The binder covers a largely helical surface of a Pseudomonas transglycosylase SLT domain-containing protein. A tryptophan, an isoleucine and a methionine give this surface a hydrophobic middle, with a histidine-bearing loop on one side and a glutamate and an arginine at one end.

Target sequence: MKKLSLLLLLAGVLTEMSSAAHADCFADAAARYRVSEKLLRAIQVTENRPGKADAVSPKNSDGSWDIGLMQINSSWLPALSKYGIGEKELLDRCVSANVGAWILASNIASHGHVWKAVGAYNSPNEKSQRIYIQKVMSNYGGL

Starting binder sequence: MTKKRWNVVLGHIAEYKKIAHKFDKKLDRLKKTYGKNSPEVKKVQKEKKKESDKFYRILEEYRPV

Co-folded model of the target and the binder:
Amino acid sequence: MKKLSLLLLLAGVLTEMSSAAHADCFADAAARYRVSEKLLRAIQVTENRPGKADAVSPKNSDGSWDIGLMQINSSWLPALSKYGIGEKELLDRCVSANVGAWILASNIASHGHVWKAVGAYNSPNEKSQRIYIQKVMSNYGGL
Amino acid sequence: MTKKRWNVVLGHIAEYKKIAHKFDKKLDRLKKTYGKNSPEVKKVQKEKKKESDKFYRILEEYRPV
């Protein structure tokens, strides 16, 4: 029920973005997916301190790469394609913010713990998750 | 989050890091001896999961607003 609602909400993201609601993408994305806006911004700063929407990482060791403001991993592209969101769309600040919020919300629904969900945003590896959580908490405290 | 609360959170992270490290060392030994899918390894993995869940439950007291 709740998980299905999160998936359906992603389908409308491109339509709303094209109608020019750019004033506060993070507030809108956080409200849409019922996640903390401050946490979403902390993840953004952790992933992309310059805040460059066109940031594309070098390839990771597994051949994947990270795209846009929220550094969305390319492994999400097959799932996102169902909603018309490809690599090009992820370079839009607001699309990236909404996809990041959707991933975080999906992780919260799956894990039941917010900080575990934050760790999972970065990696399936528990050690990497703990390191990432500490970075996000630090940036969260600075906002 | 205040500096005081941040230091408490850092303490919990440091404590769990030590616990996780001890489990990982034990798991490495057991995997070499019994194989990664053995009942011995699975038992210890389950014990580690209990500690991980406890740690993340503690962190819920510091969830974002």
């Amino acid at each position: 029920m709740k998980k299905l609602s999160l998936l359906l909400l992603l389908a409308g993201v491109l339509t709303e973005m094209s109608s020019a609601a750019h004033a506060d993408c993070f507030a809108d994305a956080a409200a849409r997916y019922r996640v903390s806006e401050k946490l979403l911004r902390a993840i953004q700063v952790t992933e992309n301190r310059p805040g460059k929407a066109d940031a594309v990482s070098p390839k990771n060791s597994d051949g994947s790469w990270d795209i846009g403001l929220m550094q969305i991993n390319s492994s999400w592209l097959p799932a996102l394609s169902k909603y018309g969101i490809g690599e090009k769309e992820l370079l839009d600040r607001c699309v990236s913010a909404n996809v990041g919020a959707w991933i975080l919300a999906s992780n919260i629904a799956s894990h039941g713990h917010v900080w575990k969900a934050v760790g999972a945003y970065n990696s399936p590896n528990e050690k990497s998750q703990r390191i990432y959580i500490q970075k996000v908490m630090s940036n969260y405290g600075g906002l | 989050m205040t500096k005081k609360r941040w230091n408490v959170v850092l303490g919990h992270i440091a404590e769990y890091k030590k616990i996780a490290h001890k489990f990982d060392k034990k798991l490495d030994r057991l995997k070499k001896t019994y194989g990664k899918n053995s009942p011995e390894v699975k038992k210890v993995q389950k014990e580690k999961k209990k500690e991980s869940d406890k740690f993340y439950r503690i962190l819920e007291e510091y969830r974002p607003v």

The binder is a 65-residue miniprotein with two helices and a short C-terminal tail. Residues numbered above 100 belong to the target, as do Ser36 and Leu39; all others named here belong to the binder. At the start, the first helix lies along the target helix that carries Glu126, Arg130, Gln134 and Met137. The second crosses the stretch from His113 to Lys116, and the tail reaches Ser36, Leu39 and Tyr140.

All structures and effects on binding described here are computed, not measured. Each variant makes one substitution in the running best, which is initially the starting design.

## Glu60 to valine

With Glu60→Val, near the end of the second helix, the modelled interface deteriorates. Glu60 rests against the target's His113 and hydrogen bonds to the backbone of Val114. A valine side chain cannot make that bond, which may explain the loss, although the variant cannot be placed reliably on the target. Glu60 stays.

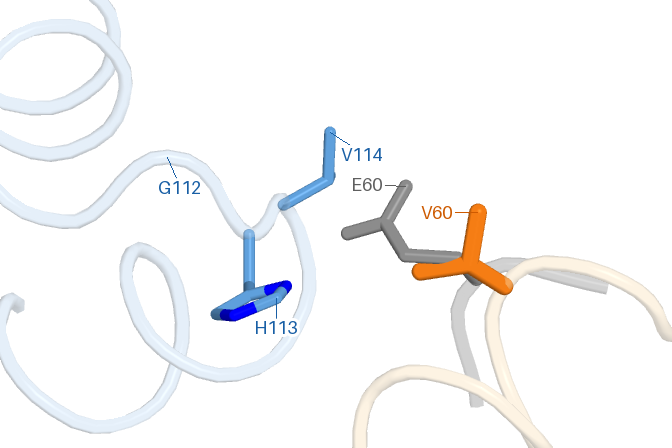
Glu60→Val laid onto the earlier design's pose, with the old side chain in gray, the new one in orange and the target's Gly112, His113 and Val114 in blue. Throughout, dashed lines are the polar contacts of just the one model drawn; some don't hold up in repeat predictions, and the text doesn't count them.

## Pro64 to valine

The modelled interface deteriorates when the tail takes Pro64→Val. Proline sits among the target's Leu39, Val114, Trp115 and Tyr140. Valine is also hydrophobic, so the ring's shape or its restraint on the backbone may be what matters, but the variant's position is too uncertain to tell. Proline is retained.

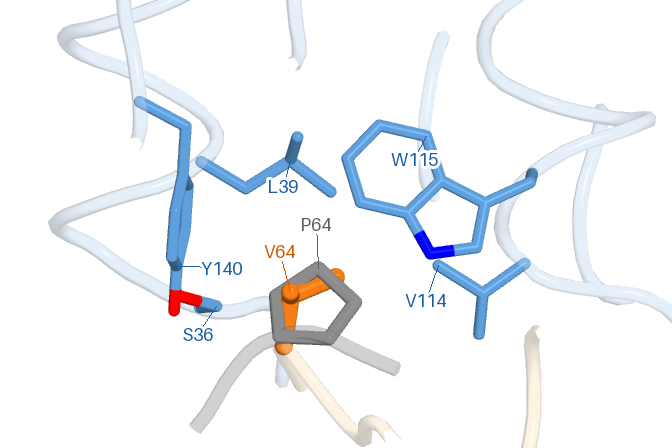
Pro64→Val with the target's Ser36, Leu39, Val114, Trp115 and Tyr140.

## Tyr16 to leucine

Tyr16→Leu, in the first helix, makes the modelled interface deteriorate. In the starting design, tyrosine lies against Glu126 and Arg130 and hydrogen bonds to the glutamate. Leucine is shorter and has no hydroxyl, a plausible handicap at this charged edge, though there is no dependable model of its contacts. The starting design remains the running best.

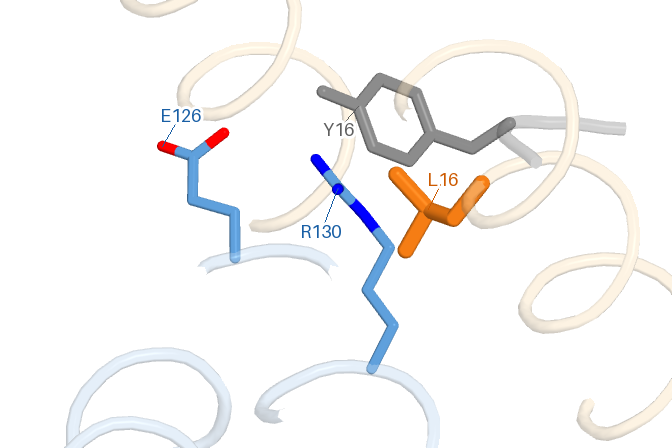
Tyr16→Leu beside the target's Glu126 and Arg130.

## Ile13 to phenylalanine

With Ile13→Phe, in the first helix, the modelled interface improves greatly. Isoleucine only grazes Gln134 and Met137, whereas phenylalanine settles against both and extends to Arg130 and Ile133. The larger ring appears to fill space along the target helix, covering hydrophobic side chains and the aliphatic parts of polar ones. Phe13 is carried forward.

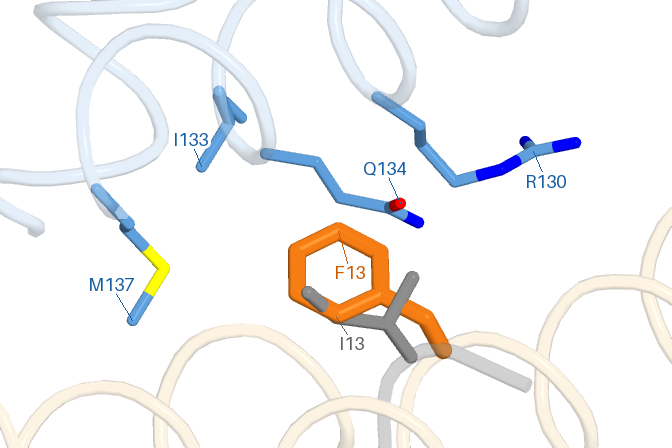
Ile13→Phe with the target's Arg130, Ile133, Gln134 and Met137.

## Glu60 to glutamine

Glu60→Gln causes the modelled interface to deteriorate. Glutamine is about the size of glutamate, yet it loses the hydrogen bond to the Val114 backbone and only brushes His113 and Val114. Together with the valine result, this suggests that the site prefers the carboxylate, a good acceptor for a backbone NH. Glutamate is kept.

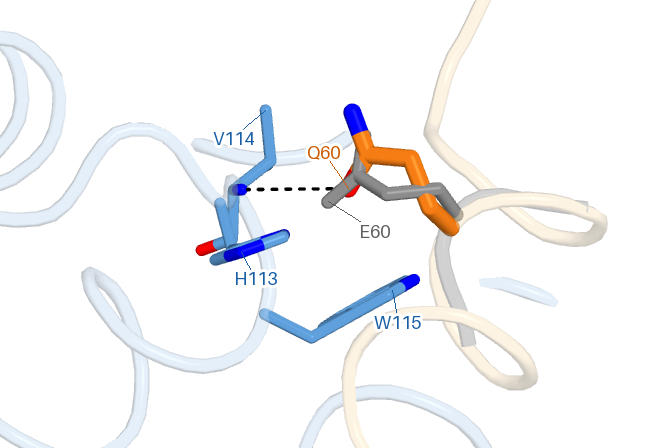
Glu60→Gln near the target's His113, Val114 and Trp115.

## Leu59 to phenylalanine

After Leu59→Phe, in the second helix, the modelled interface deteriorates sharply. In the running best, leucine leans on the target's Trp115. A bulkier, rigid ring may be hard to accommodate there, but the variant has no trustworthy placement in which to check this. Leu59 stays.

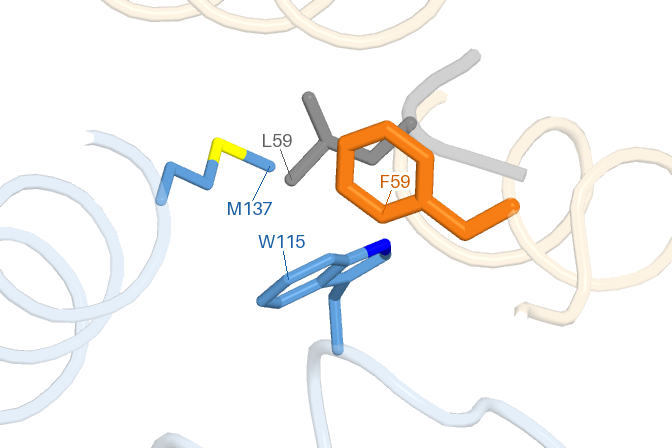
Leu59→Phe with the target's Trp115 and Met137.

## Lys17 to aspartate

The modelled interface improves with Lys17→Asp, in the first helix. Lysine makes only marginal contact with the target's Arg130, which is also positively charged. Aspartate forms a salt bridge with that arginine, so a likely repulsion becomes an attraction. Asp17 joins Phe13 in the running best.

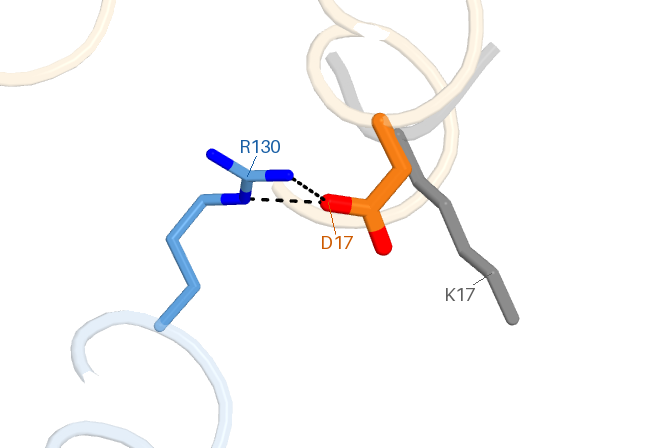
Lys17→Asp beside the target's Arg130.

## Val9 to leucine

Val9→Leu, in the first helix, leaves the modelled interface essentially unchanged. Either side chain rests on Met137, and in the variant the binder's Leu59 reaches that methionine too. With Phe13 already against it, further coverage may add little. Val9 is retained.

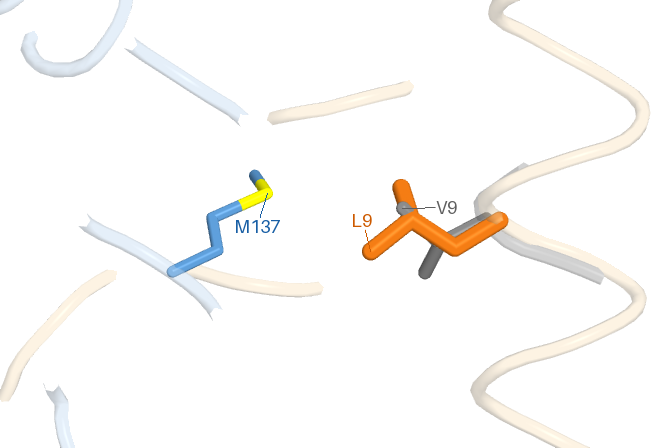
Val9→Leu beside the target's Met137.

## Arg63 to methionine

When the tail takes Arg63→Met, the modelled interface improves greatly. Arginine only skims Val114 and Trp115. Methionine lies among Trp115, Met137, Tyr140 and Gly141, and its backbone hydrogen bonds to Trp115. A flexible, uncharged side chain probably suits this nonpolar patch much better than a guanidinium group.

Elsewhere, the binder's Trp6 reaches Leu143, Asp53 hydrogen bonds to His113 and Glu60 settles against Val114, while Pro64 loses its packing against Tyr140. Met63 is carried forward with Phe13 and Asp17.

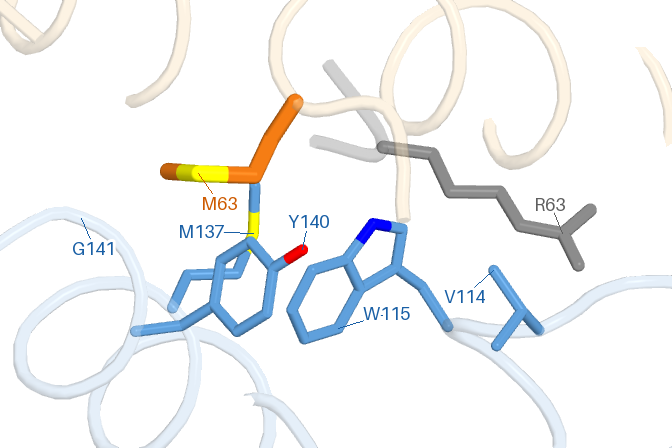
Arg63→Met with the target's Val114, Trp115, Met137, Tyr140 and Gly141.

## Arg57 to aspartate

With Arg57→Asp, in the second helix, the modelled interface holds about level. Arginine hardly meets His113, while aspartate hydrogen bonds to it, and Glu60 also comes to rest against it. However, the binder's Asp53 loses its own bond to that histidine, so the change looks like an exchange of partners. Arg57 stays.

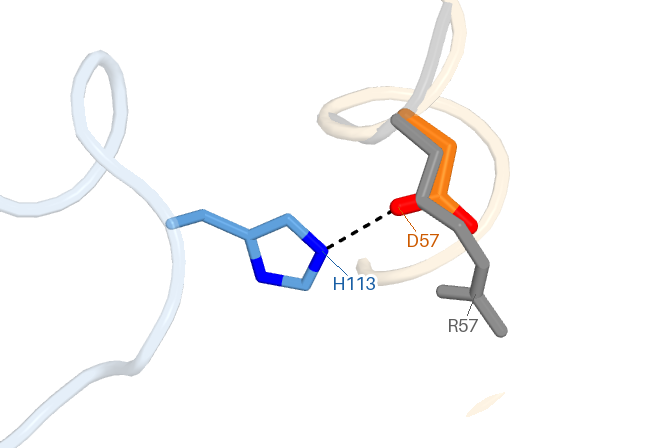
Arg57→Asp beside the target's His113.

## Leu59 to lysine

Leu59→Lys makes the modelled interface deteriorate severely. Leucine's contact with Trp115 disappears, lysine finds no consistent partner, and the binder shifts on the target. Its Trp6 moves from Gln134 and Leu143 to Trp115 and Tyr140, and its Leu10 moves from Gln134 to Met137. A charge is probably poorly tolerated in the hydrophobic middle of the site. The substitution is dropped.

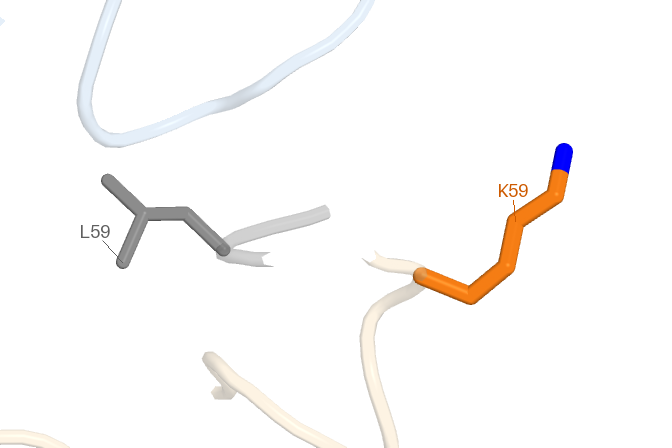
Leu59→Lys with the old binder laid onto the new pose and no target residue near enough to draw.

## Val9 to isoleucine

The modelled interface is much the same after Val9→Ile. Isoleucine touches Met137 more lightly than valine does. The binder's Met1 gains contact with Gly141 and Leu143, and Leu59 with Met137, while Met63 loses Gly141. These changes may roughly cancel, and valine remains.

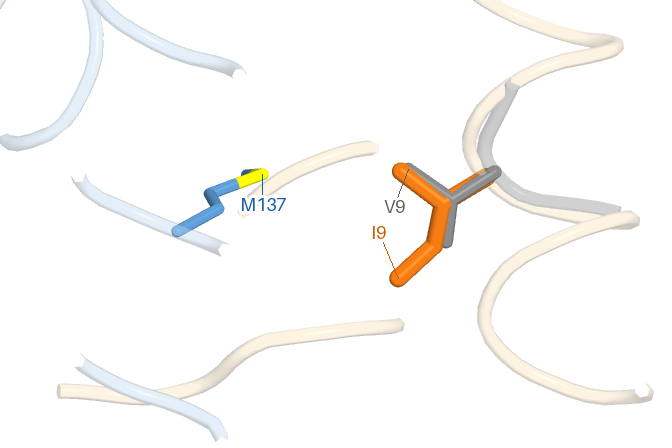
Val9→Ile beside the target's Met137.

## Tyr16 to aspartate

With Tyr16→Asp, the modelled interface deteriorates. Tyrosine's packing against Arg130 gives way to a salt bridge, and the binder's Phe55 loses contact with the same arginine. Since Asp17 already pairs with Arg130 in the running best, an adjacent carboxylate may not repay the lost packing. Tyr16 is kept.

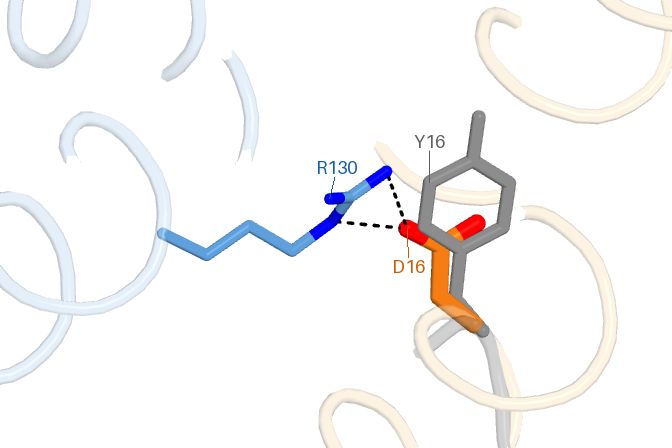
Tyr16→Asp beside the target's Arg130.

## Asp17 to tryptophan

The modelled interface deteriorates after Asp17→Trp. The indole lies against Lys127 and Arg130, but the salt bridge to Arg130 is gone. Aspartate outranks both lysine and tryptophan here, suggesting that complementary charge counts for more than bulk. Asp17 stays.

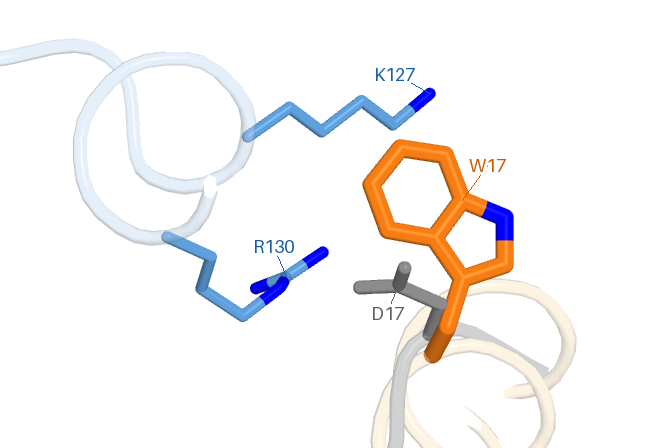
Asp17→Trp with the target's Lys127 and Arg130.

## Leu59 to phenylalanine alongside Asp17 and Met63

Leu59→Phe, now in a binder carrying Asp17 and Met63, makes the modelled interface deteriorate. The ring keeps leucine's contact with Trp115 and adds Met137, but Glu60 loses both its packing against Val114 and its hydrogen bond to that residue's backbone. The binder's Trp6 also trades Leu143 for Ser138. The extra bulk seems to unsettle neighboring contacts, and leucine is retained.

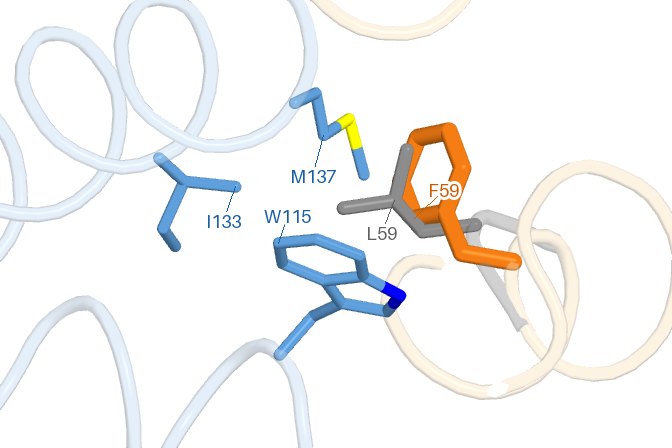
Leu59→Phe with the target's Trp115, Ile133 and Met137.

## Tyr16 to isoleucine

Tyr16→Ile makes no appreciable difference to the modelled interface. Isoleucine has only glancing contact with Arg130, where tyrosine lies against it, and Leu59 gains contact with Met137. The contrast with Tyr16→Leu may reflect the background: in this running best, tyrosine has no hydrogen bond to Glu126 to lose, and Phe13 and Asp17 both engage Arg130. Tyr16 remains.

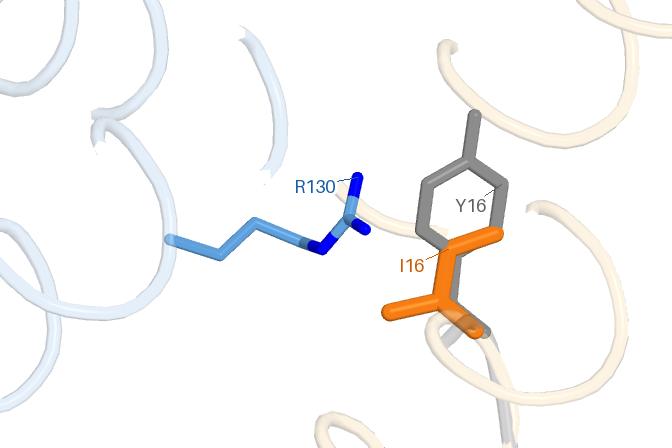
Tyr16→Ile beside the target's Arg130.

## Asp28 to lysine

After Asp28→Lys, farther along the first helix, the modelled interface is effectively unchanged. Neither side chain has a lasting contact with the target, which probably explains why reversing the charge matters so little. The substitution is not kept.

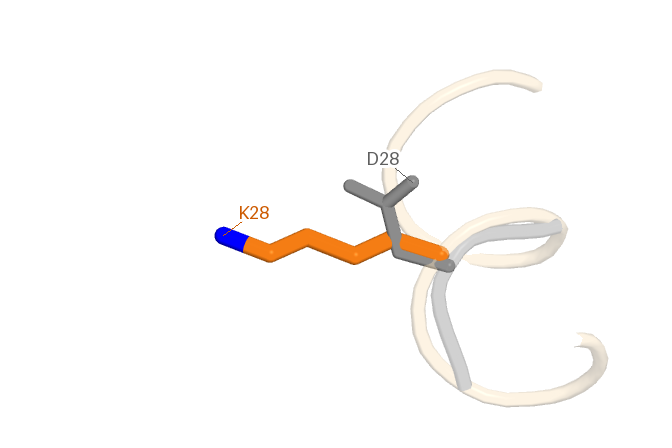
Asp28→Lys, with no target residue close enough to show.

## The overall best design

The best design carries Ile13→Phe, Lys17→Asp and Arg63→Met. Its modelled interface improves greatly on that of the starting design and is predicted with confidence.

Final binder sequence: MTKKRWNVVLGHFAEYDKIAHKFDKKLDRLKKTYGKNSPEVKKVQKEKKKESDKFYRILEEYMPV

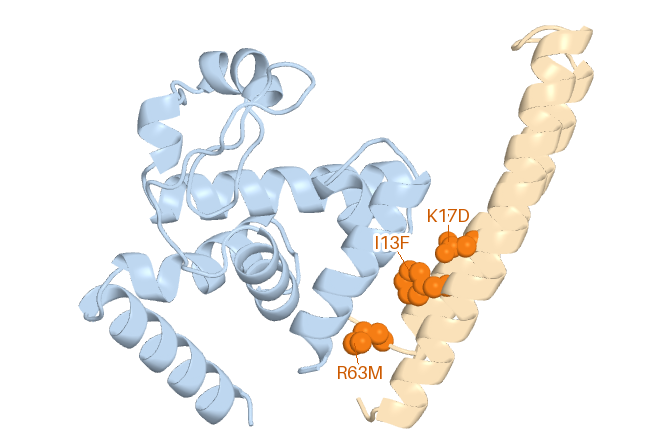
The whole final complex, with the target in pale blue, the binder in pale orange and the side chains that differ from the start as orange spheres.

## What this target wants from a binder

The predictions favor well-fitted hydrophobic side chains over the middle of the site. An aromatic ring at binder position 13 spans the target helix from Arg130 to Met137, and methionine at 63 covers the patch around Trp115, Met137 and Tyr140. At 59, against Trp115, leucine is preferred to both a larger ring and a charge. Trp6, Leu10 and Tyr56 also contribute packing, though no variant tests them, while position 9 accepts valine, leucine or isoleucine about equally.

Around the edge, the predictions favor carboxylates with specific partners: Asp17 for Arg130 and Glu60 for the Val114 backbone. Position 16 does well with tyrosine and, in the final background, tolerates isoleucine but fares worse with aspartate. Proline is preferred to valine at 64, a comparison made only in the starting design. In the final model, its backbone hydrogen bonds to Tyr140, while Val65 covers the target's Leu39, Val114 and Trp115.

The models argue against bulk or positive charge at 59, giving up the carboxylate at 17 or 60, and adding another at 16. They also suggest judging each new contact by what it displaces, since an added salt bridge or a larger ring can cost more than it brings.